The binder covers a surface of the DUF6883 domain-containing protein from Planctomycetota that spans helices, strands and loops. It includes several basic side chains, an acidic loop and a loop bearing a phenylalanine.

Target sequence: MPIPDAERAVVDDAKVRDYLLNLGHPDGGSKAIWFHSLGYTRDDWHYLAADLLAIAMNCDGFDTETTRFGVKYKASGSVGRPNHYPGLVRTVWIVEDNDPPRLVTAYPDDKQ

Starting antibody Fv: VH: QITLKESGPTLVKPTQTLTLTCTVSGFSLTERMVHWIRQPPGKALEWLGVILYDGDTGYNAAFMSRLTITKDNSKNQVVLTMNNMDPVDTATYYCARLSQSEPGLVYWGQGTLVTVSS VL: DIQMTQSPSSLSASVGDRVTITCKASQDIEYDLAWYQQKPGKAPKLLIYDAVMRATGVPDRFSGSGYGTDFTFTISSLQPEDIATYFCQQMYDDTVTFGQGTKLEIK

Computed backbone of the complex, before any changes:
């Protein structure tokens, strides 16, 4: 069951290029190491962006957290480049002001 | 171009009711929430409350007994009403809006200083 | 309500220094933290959103890190124009709470 309104979901270029795939980010470097191990590179950041969007569209269910300001959706899916073992990724999306879901973060889903 | 501008009285006597208007441009109040925040001189920012796109409101518990936020979508106006003003309510009052892509308060009015004195 | 405890309340540093400011949340707020710069007489300017992302047009020397309850804001090499008060802000639950601010001065 896809995330509500998933066909409008947005992954900001800066989130992927400057955080998730940026080995030099003070907080995000360990995530970048992990995504690089799945075959993603900063120069080809758009492949990861597309694969994260695909999680919102194709996930088999999601968790929901609602506040006055919006709704968070948390969904997992498998990602990876050709000729690499795939990894399970947990994604966090937020909807505010009836806007499209926006990617907040992504990280390895340790549940396998 | 997204703008917000606060207007209303700059001097209020103790016990009086303050009414401030935030006039918005470049977006629809039917699609965006608007926050009210104040800052006493030399002190921290204090969130007062919010009015959502659908007209629902949320208030800081410290102010909710005397605070009302309303809006008129067709006039692009959000109105703050605060009863029983006291000298400690002297502050610069801002209206502000979240950015769509960078979820923080990006769009602020210039602020209006409201002085409460006898 | 979620309380944000910011430290230090004031800081004096030299041009070129690395500056670190912290915020601690009274409960887990995940990544729902922003950092603002405020100069006298001006409205705050957003620097960092989602705890870790620089806002558009913000120089590379500004960064944010943290998750959950403990958050750090860093200026890697202090510049004269960075003299300001810095605030953290949470929006995790049904309320908005600001840190009390850190006044940054050049020695």
């Amino acid at each position: 069951m896809p995330i509500p309104d998933a066909e409008r979901a947005v992954v900001d270029d800066a989130k992927v290029r400057d955080y998730l795939l940026n080995l030099g980010h003070p907080d995000g470097g360990s995530k970048a190491i992990w995504f690089h191990s799945l075959g993603y590179t900063r120069d080809d950041w758009h492949y990861l962006a597309a694969d994260l969007l695909a999680i919102a569209m194709n996930c088999d269910g999601f968790d929901t957290e609602t506040t006055r300001f919006g709704v968070k959706y948390k969904a997992s899916g498998s990602v990876g480049r050709p000729n690499h073992y795939p990894g399970l990724v947990r994604t966090v999306w937020i909807v505010e002001d009836n806007d499209p879901p926006r990617l907040v973060t992504a990280y390895p889903d340790d549940k396998q | 171009q997204i703008t917000l501008k606060e207007s209303g009285p700059t001097l209020v006597k103790p016990t009086q009711t303050l009414t401030l208007t935030c006039t918005v441009s470049g977006f629809s109040l039917t699609e965006r929430m608007v926050h009210w925040i104040r800052q006493p001189p030399g002190k921290a920012l204090e969130w007062l409350g919010v009015i959502l796109y659908d007209g629902d409101t949320g208030y800081n518990a410290a102010f909710m007994s005397r605070l009302t936020i309303t809006k008129d979508n067709s006039k692009n106006q959000v109105v703050l009403t605060m009863n029983n003003m006291d000298p400690v309510d002297t502050a610069t009052y801002y209206c502000a809006r979240l950015s769509q892509s960078e979820p923080g308060l990006v769009y602020w009015g210039q602020g209006t200083l409201v002085t409460v004195s006898s | 309500d979620i309380q944000m405890t910011q430290s230090p309340s004031s800081l004096s540093a030299s041009v070129g220094d690395r500056v670190t400011i912290t915020c601690k949340a009274s409960q887990d707020i995940e990544y729902d933290l922003a950092w603002y710069q405020q100069k006298p007489g001006k409205a705050p300017k957003l620097l960092i959103y989602d705890a870790v992302m620089r806002a558009t047009g913000v120089p590379d020397r500004f960064s944010g890190s943290g998750y959950g309850t403990d958050f750090t804001f860093t200026i890697s090499s202090l510049q004269p124009e960075d003299i300001a008060t810095y605030f953290c802000q949470q929006m995790y639950d049904d309320t908005v709470t600001f840190g009390q601010g850190t006044k940054l001065e050049i020695k």

All structures here are computed, and every binding outcome is a prediction drawn from them, not a measurement. Binder residues carry H: or L: for the heavy or light chain, target residues have no prefix, and numbering is sequential along each chain.

At the start, both chains surround F69. The heavy chain also meets the acidic loop at D97 to D99, while light-chain carboxylates pair with K15, K72, K74 and R102. Each round applies its swaps to the parent, the best design so far.

## Round 1: L:Y92R and L:T95K

These CDR-L3 swaps are predicted to leave the binder holding the target less tightly, so the parent stays. Both original residues only graze the target. The arginine gains a salt bridge to E65 but sits near K72 and K74, where repulsion may outweigh that gain. The lysine merely brushes F69, and H:M33 and H:Y53 lose their packing against D97.

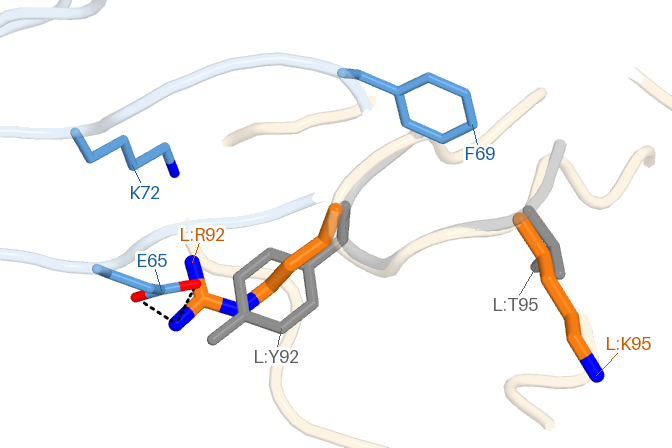
L:Y92R and L:T95K, with old side chains in gray, new ones in orange, and target residues E65, F69 and K72 in blue. Only one of the repeated predictions is pictured each time, with dashes for its possible hydrogen bonds; a bond that most other predictions lack is treated as absent in the text.

## Round 2: L:Y31H and L:D32S

This CDR-L1 pair roughly matches the parent in the model and is not kept. Histidine still rests against T105 but lacks the tyrosine's hydrogen bond to K31, and serine gives up the salt bridge to K72. Those bonds may be dispensable, or a new backbone hydrogen bond from H:T57 to R68 may compensate.

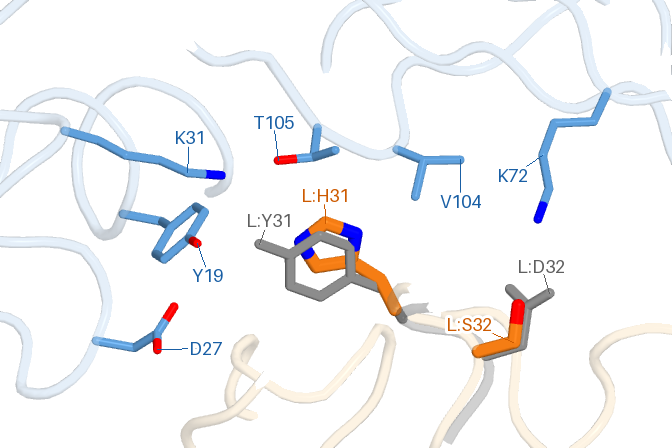
L:Y31H and L:D32S with K31, K72 and T105.

## Round 3: H:R32K and H:Q100S

Predicted affinity improves, and this design becomes the parent. In CDR-H1, lysine preserves the salt bridge to D99 and adds packing against D97. In CDR-H3, serine hydrogen-bonds to D99, where glutamine only lay against it. Both smaller side chains plausibly fit the acidic loop better, though their contributions cannot be separated.

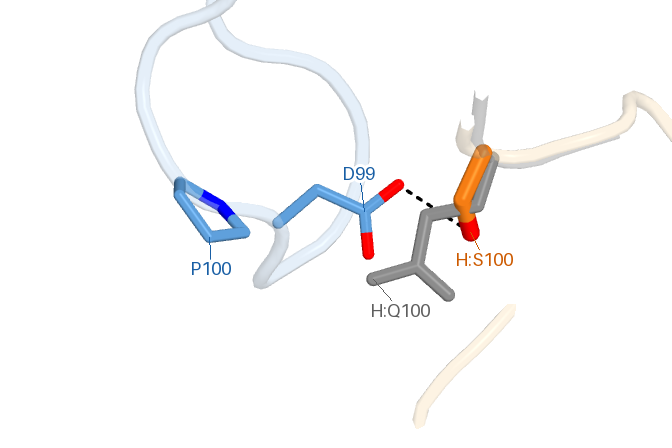
H:Q100S beside D99 and P100.

## Round 4: H:S101G and L:Y31R

The model has this pair binding far less tightly, and it is dropped. Arginine lies against V104 and T105 but loses the hydrogen bond to K31, while L:V52 loses its packing with H25. Heavy position 101 makes little contact either way. A positive charge near K31 may be unfavorable, and glycine may also loosen CDR-H3.

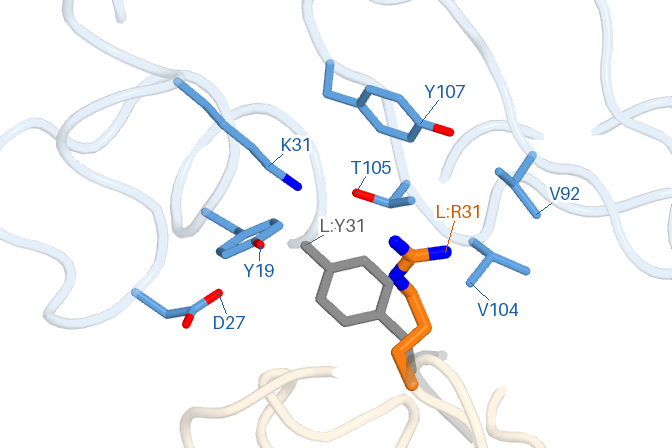
L:Y31R among Y19, K31, V104 and T105.

## Round 5: H:S101N and L:M91P

These swaps underperform the parent in the prediction and are set aside. L:M91 forms part of the pocket around F69, which proline scarcely reaches. The asparagine, like the serine before it, only skims R102. A less complete pocket is a likely cause, although the heavy-chain swap may contribute.

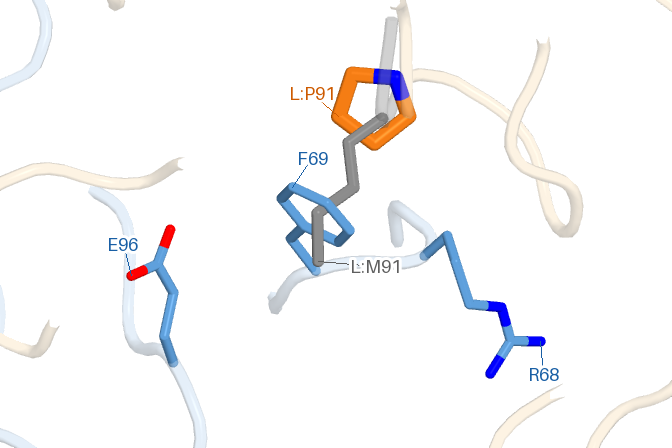
L:M91P with R68, F69 and E96.

## Round 6: L:V52W and L:Y92D

Computed affinity falls sharply, so the parent stands. In CDR-L2, valine fits against Y19, H25 and D27 and makes a backbone hydrogen bond to H25. Tryptophan reaches K15 but loses that bond and the D27 contact, and packing is also lost between L:M53 and Y19 and between L:S65 and D27. Its bulk seems to disturb the patch more than the aspartate's new salt bridge to K72 can offset.

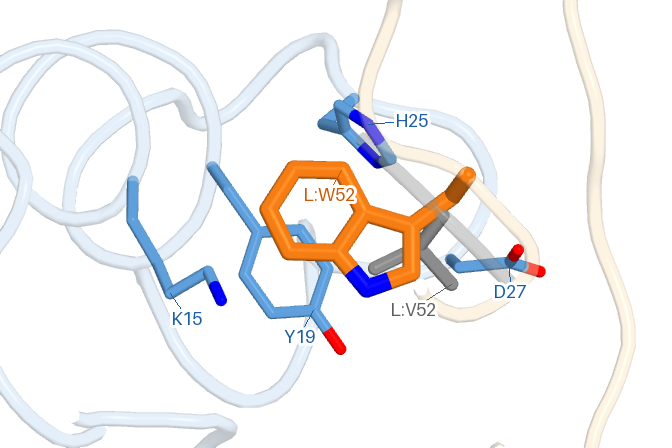
L:V52W with K15, Y19, H25 and D27.

## Round 7: H:L52D and L:D94Q

The binder is expected to hold about as tightly with these swaps, and the parent is retained. Heavy position 52 loses an already faint contact with R68, and glutamine gives up the hydrogen bonds of L:D94 to that residue. Meanwhile L:D93 gains a backbone-to-backbone bond with R68 and H:V50 shifts from F69 to R68, which may balance the losses.

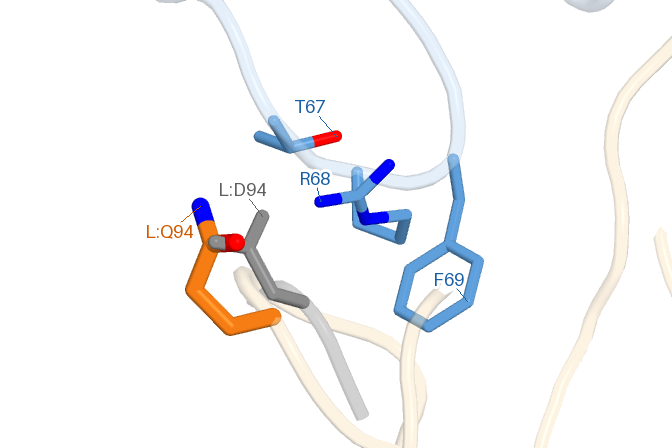
L:D94Q beside T67, R68 and F69.

## Round 8: H:M33R and H:V50Y

This pair falls far short of the parent in the model and is discarded. Both original residues line the F69 pocket, and H:M33 also touches D97 and makes a backbone hydrogen bond to it. The variant cannot be placed reliably on the target, so its contacts are unknown. Larger side chains may leave too little room for F69.

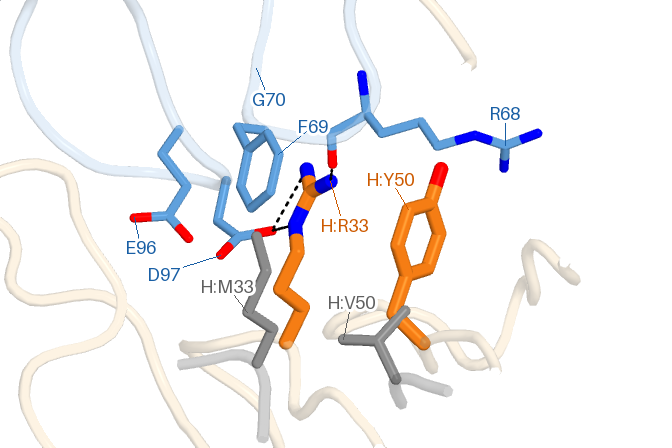
H:M33R and H:V50Y with R68, F69, E96 and D97.

## Round 9: L:Y31H and L:D93G

Predicted affinity shows no clear departure from the parent, which stays. Histidine again keeps the T105 contact without bonding to K31. Glycine makes a backbone hydrogen bond to T67, which the aspartate only brushed. Together with round 2, this suggests that another aromatic ring can stand in for L:Y31.

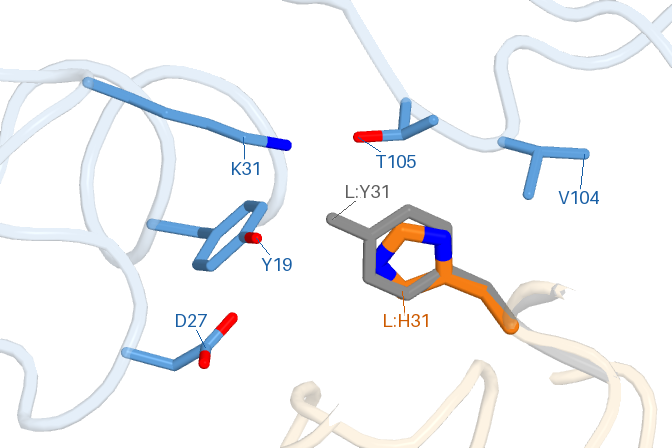
L:Y31H among Y19, K31 and T105.

## Round 10: L:Y31K and L:D50E

These swaps are predicted to loosen binding and are not kept. Lysine gains a hydrogen bond to Y19 and a salt bridge to D27, but places its charge near K31, the tyrosine's former partner. Glutamate retains the salt bridges to K15 and R102 and adds contact with V104. Repulsion from K31 or a poorer fit of the longer acid could outweigh the added contacts.

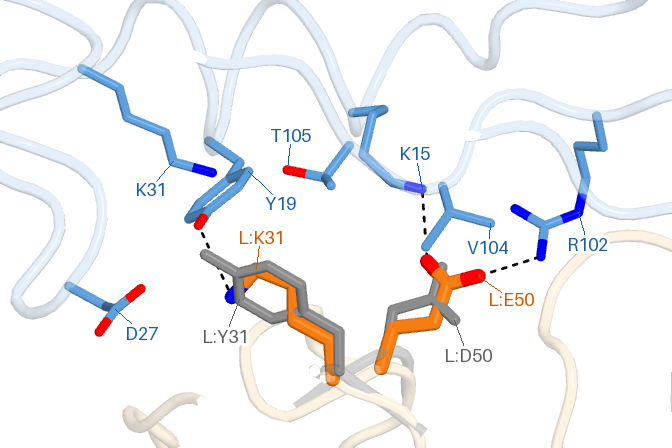
L:Y31K and L:D50E with K15, Y19, D27, K31 and R102.

## Round 11: L:D94I

This single swap greatly underperforms the parent in the model and is dropped. Isoleucine keeps the packing and backbone hydrogen bond with R68, and L:D93 gains a backbone bond there, but the aspartate side chain's bond to the R68 backbone disappears. Glutamine also loses that bond in round 7 without a net penalty, so the cost may come from placing a branched, nonpolar group in a polar site.

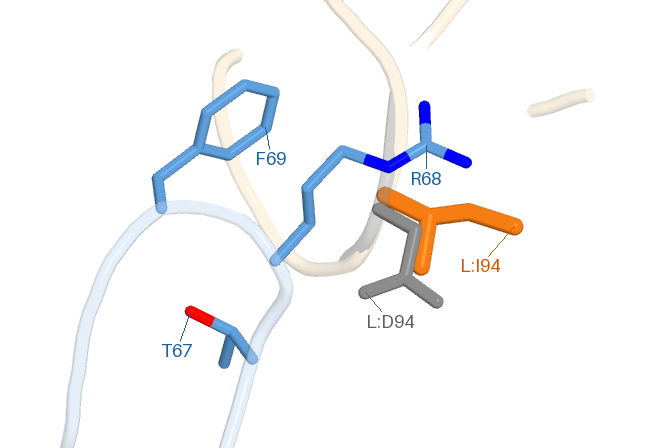
L:D94I beside T67, R68 and F69.

## Round 12: H:Y53R

Computed affinity rises, and the swap is carried forward. In CDR-H2, arginine lies against D97 and N98 just as tyrosine does, so the contacts alone do not explain the gain. A reasonable inference is that its positive charge complements the acidic loop even without a salt bridge.

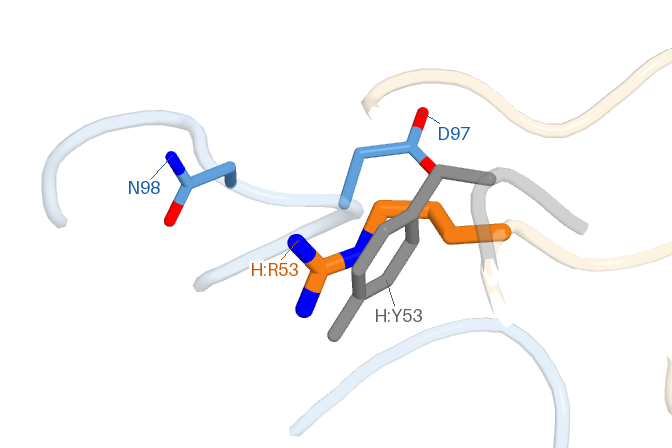
H:Y53R beside D97 and N98.

## Round 13: H:K32H

The binder is expected to hold less tightly with this swap, so lysine stays. Histidine keeps the contact with D97 but loses the salt bridge to D99. Farther away, L:V52 gains contact with D27 and L:S63 loses it with P26. Histidine is mostly uncharged at neutral pH, which suggests that this position benefits from a full positive charge.

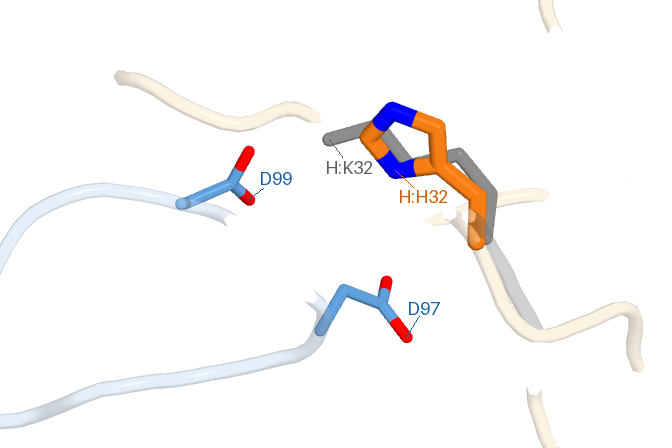
H:K32H with D97 and D99.

## Round 14: L:D32N and L:Y49W

The pair trails the parent in the prediction and is set aside. Asparagine loses the salt bridge to K72, and the framework tryptophan trades a hydrogen bond to D12 for packing against D12 and K15. L:V52 loses its bond to H25, although H:E31 and H:R53 gain bonds to the acidic loop's backbone. Since round 2 tolerates losing the same salt bridge, tryptophan is the likelier cause.

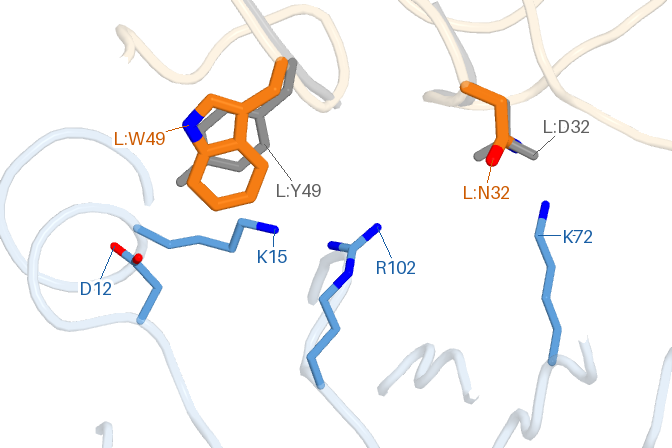
L:Y49W and L:D32N with D12, K15, K72 and R102.

## Round 15: H:S100H

Modelled affinity is about level with the parent, which keeps its serine. Histidine replaces the hydrogen bond to D99 with packing against D99 and P100, while H:R53 gains a bond to the D97 backbone. These changes appear to cancel.

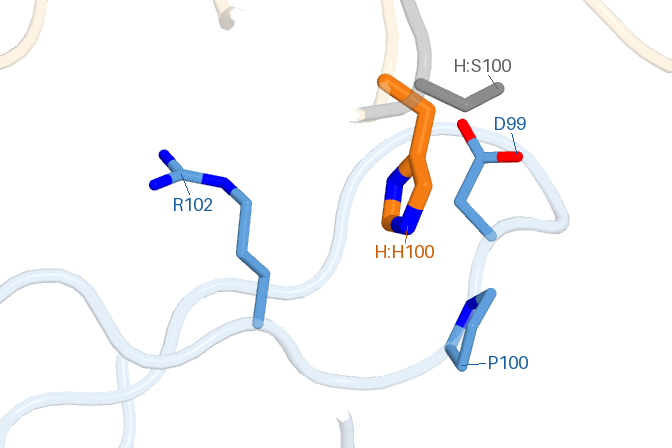
H:S100H with D99, P100 and R102.

## Round 16: H:G58A and L:D50E

These swaps are predicted to weaken binding, and the parent remains. Alanine, like glycine, hardly meets R68, but H:D56 gains a salt bridge to that residue and L:D94 loses its backbone bond to it. Glutamate again pairs with K15 and R102 and touches V104. Its presence here and in round 10 casts suspicion on the longer acid, though neither round isolates it.

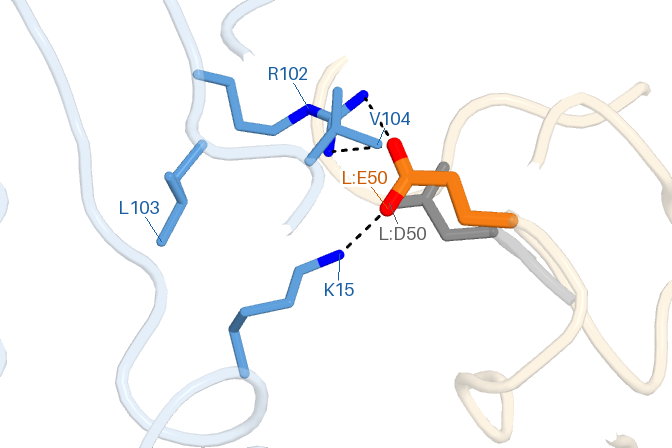
L:D50E among K15, R102 and V104.

## Round 17: H:P103G and L:D93T

This pair outperforms the parent in the model and is carried forward. Glycine gives up most of the proline's contact with R102, and threonine only skims T67, R68 and F69, much as aspartate skims T67 and F69. The contacts do not explain the gain, and neither swap can be credited alone.

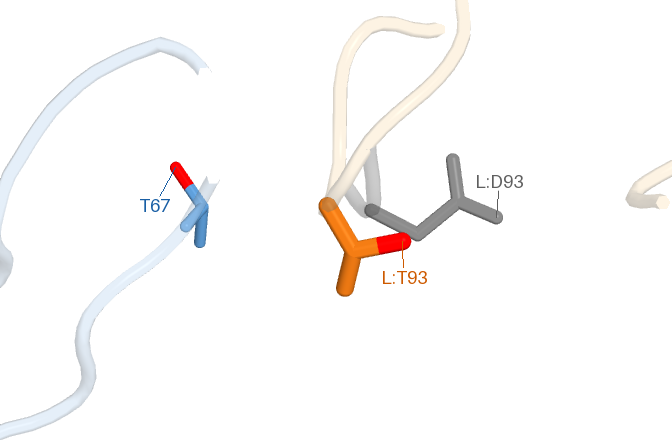
L:D93T beside T67.

## The resulting design

The best design comes from round 17 and carries H:R32K, H:Y53R, H:Q100S, H:P103G and L:D93T. It is predicted to bind far better than the starting Fv, and its interface is modelled with confidence.

Final sequence: VH: QITLKESGPTLVKPTQTLTLTCTVSGFSLTEKMVHWIRQPPGKALEWLGVILRDGDTGYNAAFMSRLTITKDNSKNQVVLTMNNMDPVDTATYYCARLSSSEGGLVYWGQGTLVTVSS VL: DIQMTQSPSSLSASVGDRVTITCKASQDIEYDLAWYQQKPGKAPKLLIYDAVMRATGVPDRFSGSGYGTDFTFTISSLQPEDIATYFCQQMYTDTVTFGQGTKLEIK

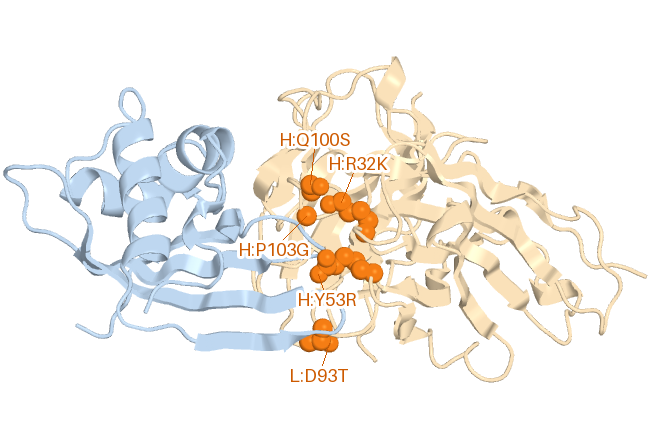
The whole final complex, with the target in pale blue, the binder in pale orange and side chains that differ from the start as orange spheres.

## What the target wants from a binder

The predictions favor positive charge facing the acidic loop, with lysine at heavy position 32 and arginine at 53. Either serine or histidine serves at heavy position 100. Around F69, they favor preserving the largely hydrophobic pocket of H:M33, H:H35, H:W47, H:V50, L:M91 and L:V96.

On the light chain, they favor aspartate at 50 for K15 and R102, tyrosine at 49 for D12, and a compact valine at 52 against Y19 and H25. Light position 31 suits tyrosine or histidine, and 94 suits a polar side chain beside R68. The salt bridges from L:E30 to K72 and K74 persist but are untested.

The changes to avoid, by these predictions, are isoleucine at light position 94 and loss of charge at heavy position 32. Paired swaps also argue, less directly, against positive charge near K31 or K72, a longer acid at light position 50, tryptophan at light position 49 or 52, and crowding or opening the F69 pocket.